Q: The target is a bacterial HigA-family addiction module antidote protein, with this sequence: MVEQLHPIHPGEILLEEFLKPLKISQYRLAKDITVPARRINEIVHGTRAVTPDTALRLSKYFGLSERYWLNIQTHYDLDVEKARLKDRLDQEVRVYLFPNSGQQPQMVREAKADFVDKTRVGTFAEPTKNES

The starting minibinder is: MKKEELKEAIYEFLKKKHGKYAEQQYEAMEDLSVKDIISIARLYSKLGSDDGKELAEEIEKALKEQ

Backbone model:
């Protein structure tokens, strides 16, 4: 059976795929991007998330997109939460049924459109307002 | 063609080096621009291993075909 199925924290990727191969210590990284060394240590040990502030600093330091570290963090957060939820998402959350969707979700509309509403004729049309 | 080919080349490199980390890094490149993908590839080519040199060659070839 596959042994590893758990999401890998961004800090492990930072350590193993960036710092170690480039021979950059955590202390040197923290100094070079002007953050407390404890922040880097906590990220590497998986106890602190990469926030936007840290992502901007890391991305500038390594010459990468500011999205790179946030994408890793977001995928990690989602994978962790999916593992915690297991089947509960399907059991506890309803799917919004768009008006007029019939059996085919992509016919959802914009629905109303079909209607451009001309006026709610006198049926009991609930005033599907457009939200605003 | 070129962006996705670069992403696949980086993915194959990461699988050879540390397969454990390849998938999450590949997913992180989903919405990045070609320029960003090139920056990632160049960073990895600086690792100095034979695999990193091979990746750099593949990337430079892909860039010339642009």
């Amino acid at each position: 059976m596959v042994e590893q199925l758990h999401p890998i924290h961004p800090g492990e990727i930072l350590l193993e795929e960036f710092l170690k191969p480039l021979k950059i210590s955590q202390y040197r990284l923290a100094k070079d991007i002007t953050v407390p060394a404890r922040r880097i240590n906590e990220i590497v040990h998986g106890t602190r998330a990469v926030t936007p502030d840290t992502a901007l600093r890391l991305s500038k330091y390594f010459g990468l997109s500011e999205r790179y570290w946030l994408n890793i963090q977001t995928h990690y957060d989602l994978d962790v939460e999916k593992a915690r939820l297991k089947d509960r998402l399907d059991q506890e959350v309803r799917v919004y049924l768009f008006p007029n969707s019939g059996q085919q979700p992509q016919m959802v509309r914009e629905a109303k459109a079909d209607f451009v509403d001309k006026t709610r004729v006198g049926t009991f049309a609930e005033p599907t307002k457009n939200e605003s | 063609m070129k962006k996705e080919e670069l992403k696949e080349a980086i993915y194959e490199f990461l699988k050879k080096k540390h397969g454990k980390y390849a998938e999450q890094q590949y997913e992180a490149m989903e919405d990045l621009s070609v320029k960003d993908i090139i920056s990632i590839a160049r960073l990895y080519s600086k690792l100095g291993s034979d695999d990193g040199k091979e990746l750099a060659e593949e990337i430079e070839k892909a860039l010339k075909e642009q």

Where do they meet?

A: On a mostly helical patch of the target. The binder's helix 2 lies against I8, E12, I13, E17, N71 and H75, while helix 3 covers F18, L22, L64 and Y68. Every structure and binding effect here is computed, and none is measured.

Q: Which way does binding move with E27S and D31Q?

A: Downward, by prediction. Binder E27 rests against target H75, and D31 makes a salt bridge with target R67 and a hydrogen bond to N71. The candidate has no reliable pose. Losing the salt bridge may hurt, but the mutations aren't separated.

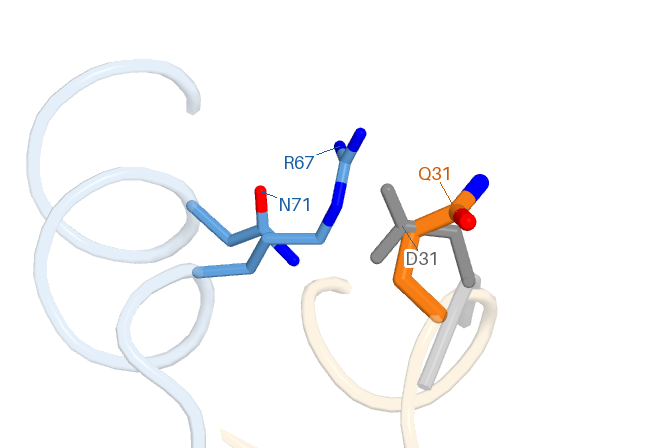
D31Q overlaid on the earlier pose near R67 and N71, with the old side chain gray, the new orange and target residues blue. In every panel, a dashed line is a polar contact in that particular model; the description keeps to bonds found in a majority of the models.

Q: How would binding shift with A28G?

A: It would likely weaken. Binder A28, in helix 2, touches target N71 and I72 and hydrogen-bonds to N71 through its backbone. Glycine removes the methyl group and can loosen a helix, perhaps why the placement becomes uncertain here.

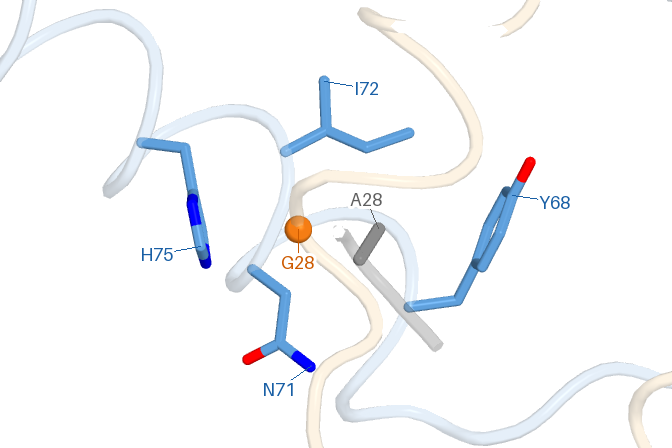
A28G overlaid on the earlier pose near target Y68, N71, I72 and H75.

Q: Any penalty from K17I, K20M and Q25M?

A: Yes, a predicted one, with no dependable pose. Binder K17 grazes target E17, K20 pairs with target E12, and Q25 hydrogen-bonds to target E17 and Y68. Nonpolar replacements plausibly suit this acidic stretch poorly.

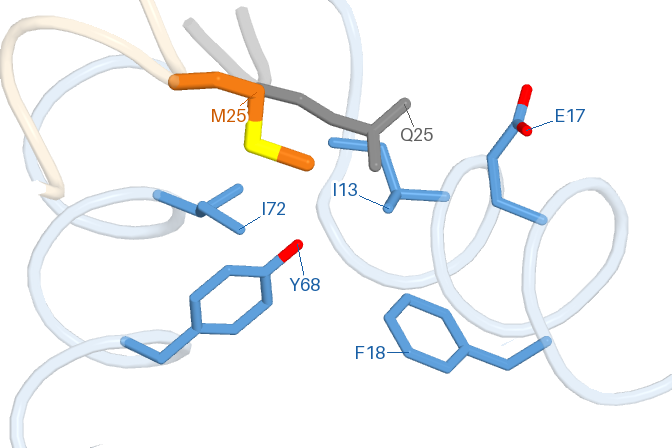
Q25M beside target I13, E17, F18, Y68 and I72.

Q: What would you expect from D31R, D36T and L47I?

A: Probably weaker binding. Binder D36 touches target S65, and L47 touches L22. D31R puts a positive charge where aspartate pairs with target R67, so repulsion is a suspect, though three mutations and an unresolved pose leave that open.

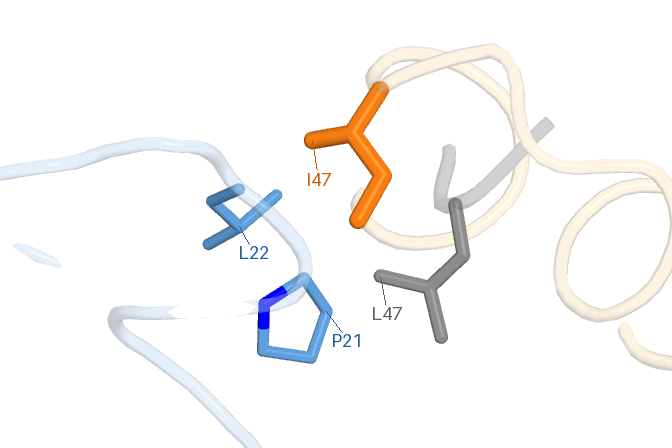
L47I overlaid on the earlier pose near target P21 and L22.

Q: Which direction does L63E take binding?

A: Nowhere much; the prediction stays about flat. Binder position 63, in helix 4, has no lasting target contact as either residue. The starting sequence remains the best design so far.

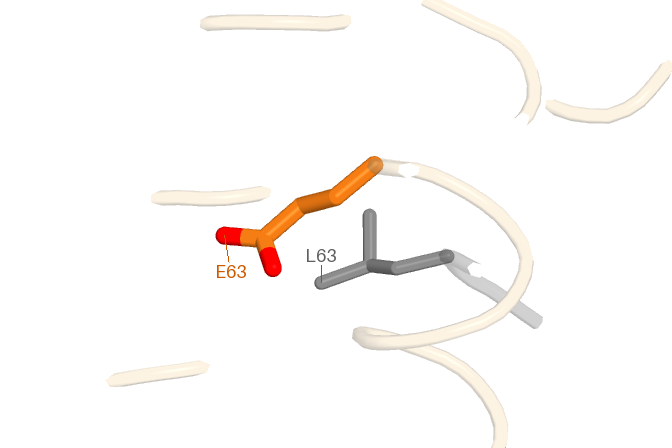
L63E, with no target residue close enough to draw.

Q: How would binding respond to Y21R and S39D?

A: It would likely weaken, and no clear pose emerges. Binder Y21 spreads over target I8, E12, E16 and E17 and hydrogen-bonds to E12, while S39 skims G63 and L64. Arginine might complement those acids but lacks the broad ring, and S39D adds charge near a leucine. Either could be responsible.

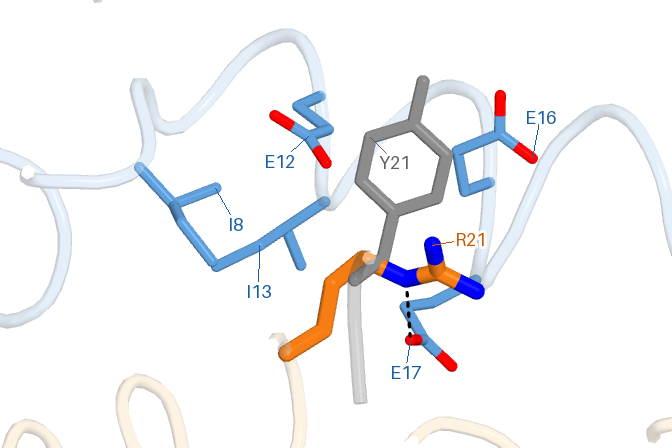
Y21R beside target I8, E12, I13, E16 and E17.

Q: Is there a cost to K17S?

A: Yes, in the prediction, which no longer settles on a pose. Binder K17, in helix 1, only brushes target E17 and P21, so contacts explain little. A long, positive side chain may help near that glutamate.

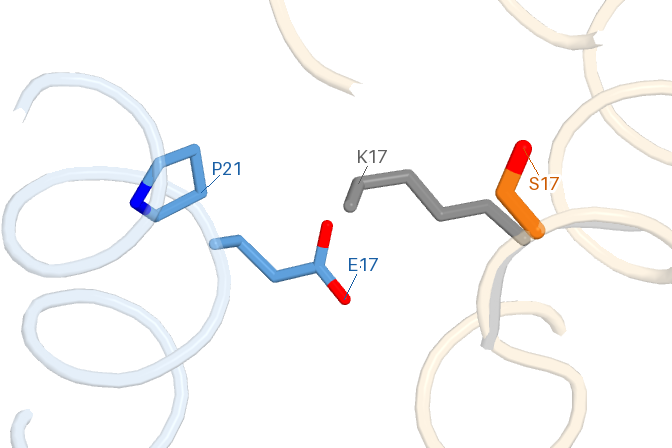
K17S beside target E17 and P21.

Q: What should E27Q do to binding?

A: Probably strengthen it, making this the best design so far. Glutamine keeps the binder's contact with target H75 and sheds a negative charge near target D79, presumably easing repulsion. Binder E30 gains hydrogen bonds to target N71 and H75, and Y21 reaches I13, although Q24 and Q25 lose their hydrogen bonds to I8 and Y68, respectively.

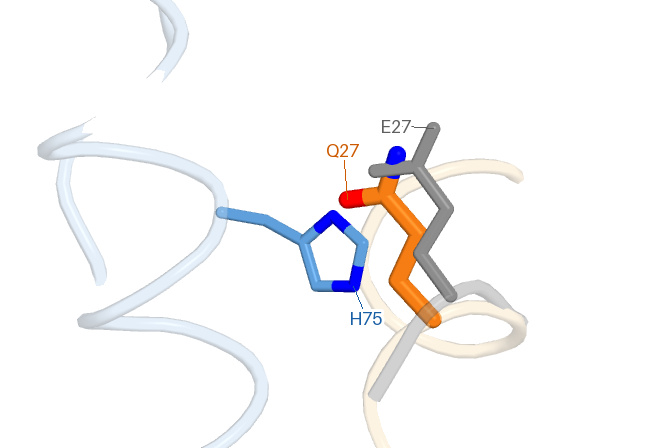
E27Q beside target H75, with the old binder overlaid on the new pose.

Q: With E27Q carried forward, where does I40G move binding?

A: Sharply downward in the prediction. Binder I40, in helix 3, nestles against target L64 and Y68. Glycine likely leaves a hydrophobic gap and destabilizes the helix, and no credible pose remains.

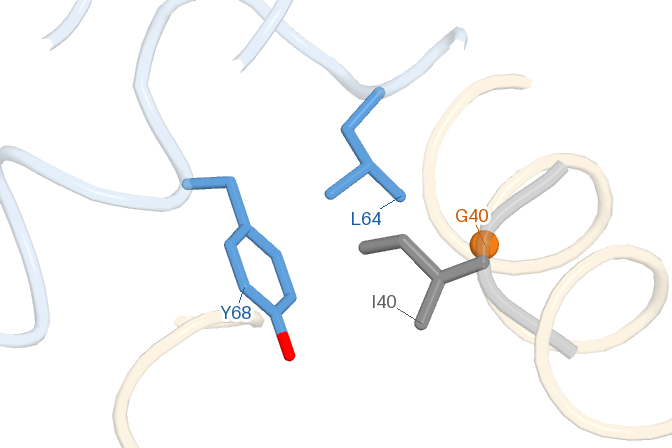
I40G beside target L64 and Y68.

Q: How would binding shift with D36E?

A: It would probably stay about level. The binder's longer acid still touches target S65 and adds a hydrogen bond, but that brings no clear benefit, so D36 stays.

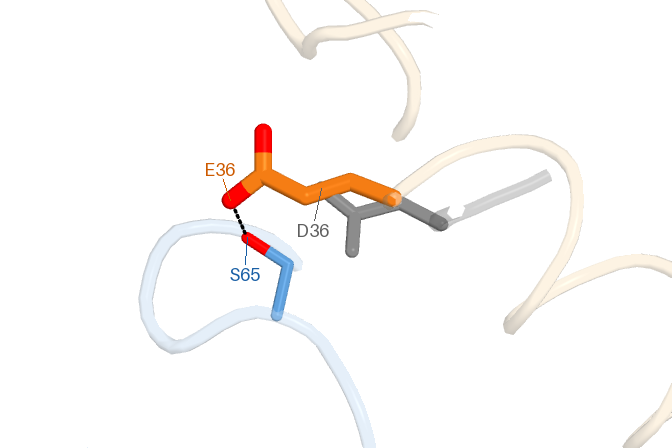
D36E beside target S65.

Q: Any penalty from E4Q?

A: None predicted, and no bonus either. Neither residue at binder position 4, in helix 1, holds a target contact. Elsewhere, binder L47 reaches target P21 while H18 loses its hydrogen bond to E17. The mutation isn't kept.

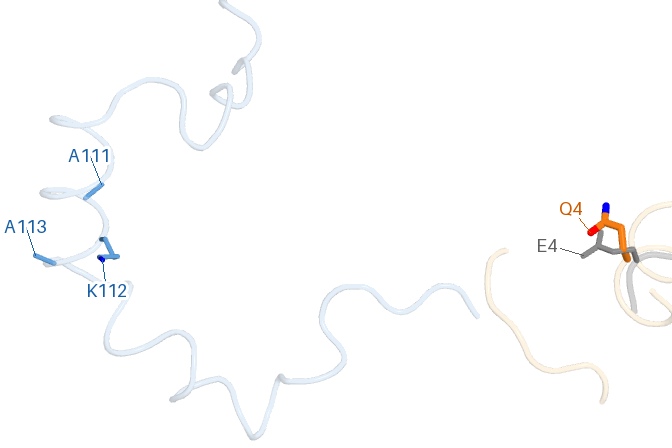
E4Q with target A111, K112 and A113.

Q: What do you expect of E30Y and L32Y?

A: Much weaker binding, probably. In the binder's loop, E30 hydrogen-bonds to target N71 and H75, and L32 leans on S65 and R67. Two bulky rings may crowd this spot or disrupt those bonds, but the pose is too uncertain to say.

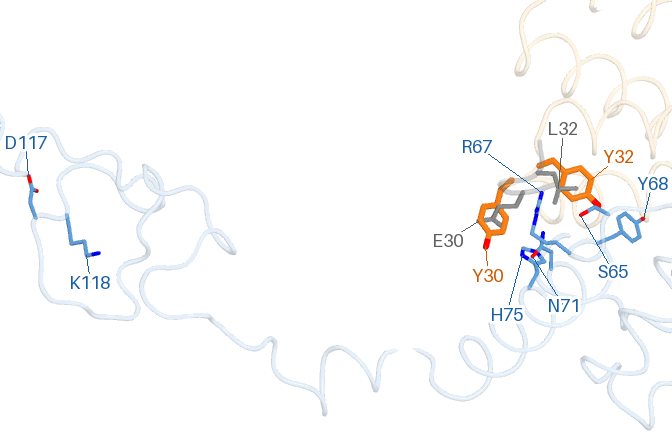
L32Y and E30Y with target S65, R67, Y68, N71, H75, D117 and K118.

Q: Which way does binding go with K17R, A28G and Y44F?

A: Upward, by prediction, and all three enter the best design so far. Binder R17 keeps the salt bridge that K17 by now makes with target E17. G28 retains the backbone bond to target N71 but gives up touching Y68 and I72. At binder position 44, tyrosine's hydrogen bond and contact with target Y68 give way to phenylalanine against F18, while binder Q25 bonds to E17 and Y68 again.

A28G alone scores worse in the starting design, so its effect may depend on its neighbors, or the other mutations may outweigh it.

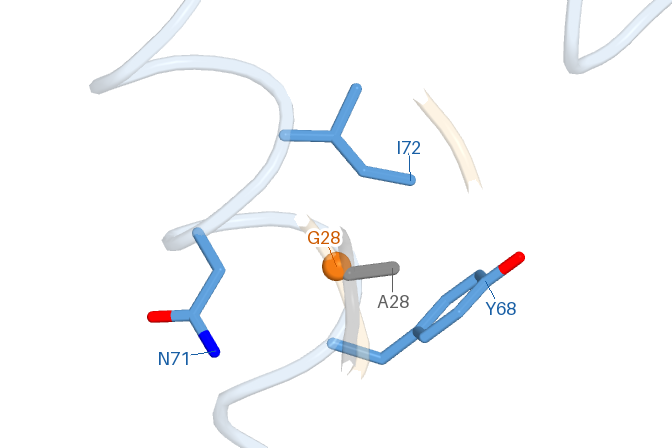
A28G beside target Y68, N71 and I72.

Q: How would binding change with H18N and L47I?

A: It would probably strengthen, and both carry forward. Binder H18 hydrogen-bonds to target E17, which N18 hardly reaches. I47 covers target P21 and L22 as leucine does, and binder E30 settles against H75. These contacts don't clearly explain the gain or assign it to either mutation.

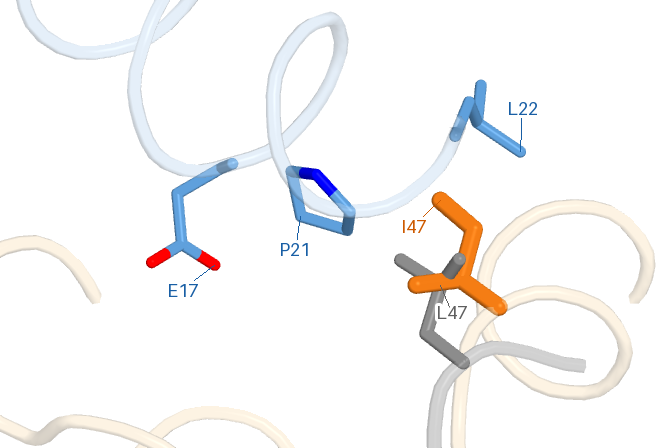
L47I beside target E17, P21 and L22.

Q: Does Q24A carry a penalty?

A: No, a predicted bonus, so it joins the best design so far. Binder Q24 touches target I8 and I13, and alanine touches only I8. A small, helix-favoring, nonpolar residue may suit these isoleucines better than an amide that no longer hydrogen-bonds to the target.

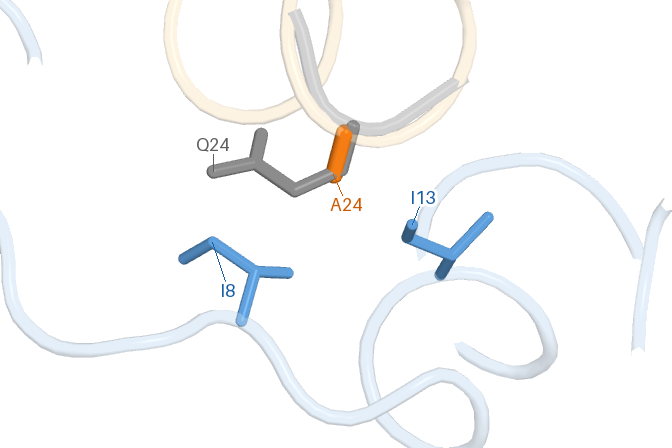
Q24A beside target I8 and I13.

Q: What would G28R do to binding?

A: Probably weaken it greatly, leaving no trustworthy pose. Binder G28 sits close enough to bond to target N71 through its backbone, so there is likely no room for arginine.

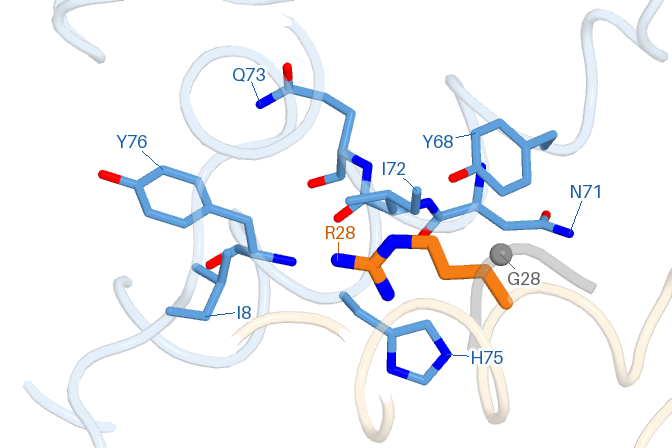
G28R overlaid on the earlier pose near target I8, Y68, N71, I72, Q73, H75 and Y76.

Q: In which direction do S39P and D51L move binding?

A: Downward, as modelled. Binder position 39 skims target G63 and L64 either way, and position 51 makes no stable contact. Binder L43 gains target F62, while E30 loses its close fit against H75. Proline may strain helix 3, but the contacts don't identify a cause.

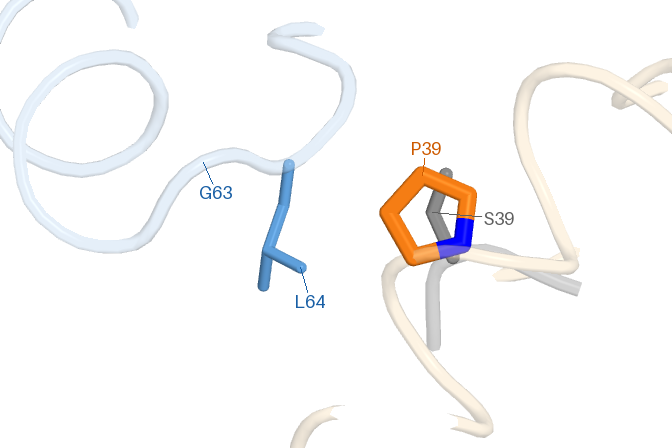
S39P beside target G63 and L64.

Q: How would binding shift with Y21F and G28A?

A: It would likely weaken. Binder F21 keeps the ring's contacts but loses the hydrogen bond to target E12. A28 touches target Y68 and I72 again, while binder Q25 and E30 fit less snugly against E17 and H75, respectively. The missing hydroxyl is a plausible cause, though the methyl group could contribute.

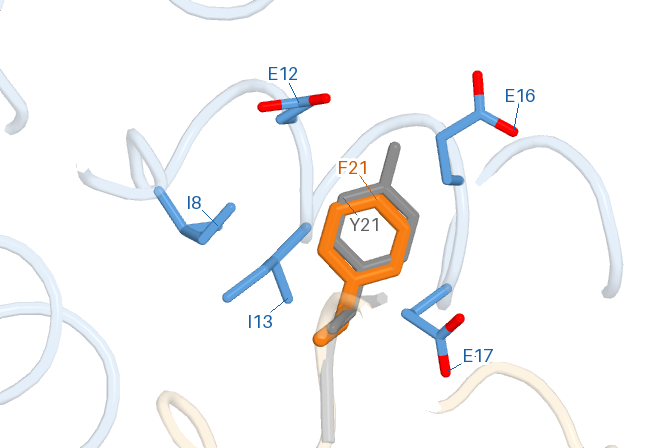
Y21F beside target I8, E12, I13, E16 and E17.

Q: Which design is best overall?

A: The one with K17R, H18N, Q24A, E27Q, A28G, Y44F and L47I. Its predicted binding is far better than the start's, with a confidently modelled interface: MKKEELKEAIYEFLKKRNGKYAEAQYQGMEDLSVKDIISIARLFSKIGSDDGKELAEEIEKALKEQ

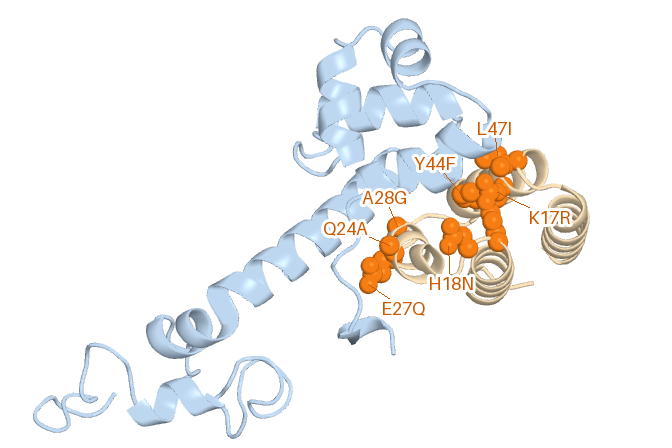
The final complex, with the target pale blue, the binder pale orange and side chains that differ from the start as orange spheres.

Q: What does this target want from a binder?

A: The predictions favor positive side chains at binder positions 17 and 20, facing target E17 and E12, with Y21 supplying a ring and a hydroxyl and Q25 bonding to target E17 and Y68. They favor small residues at binder 24 and 28, and neutral glutamine at 27 near target D79. Binder E30 holds target N71 and H75, beside D31 and L32 in the loop. On helix 3, hydrophobic I40, L43, F44 and I47 cover the target's L64, Y68, F18, P21 and L22.

The clearest things to avoid are a bulky residue at binder 28, glycine at 40, paired tyrosines at 30 and 32, and serine at 17. Positions that change only in groups are less certain, and the mutations at 4, 36 and 63 make little predicted difference.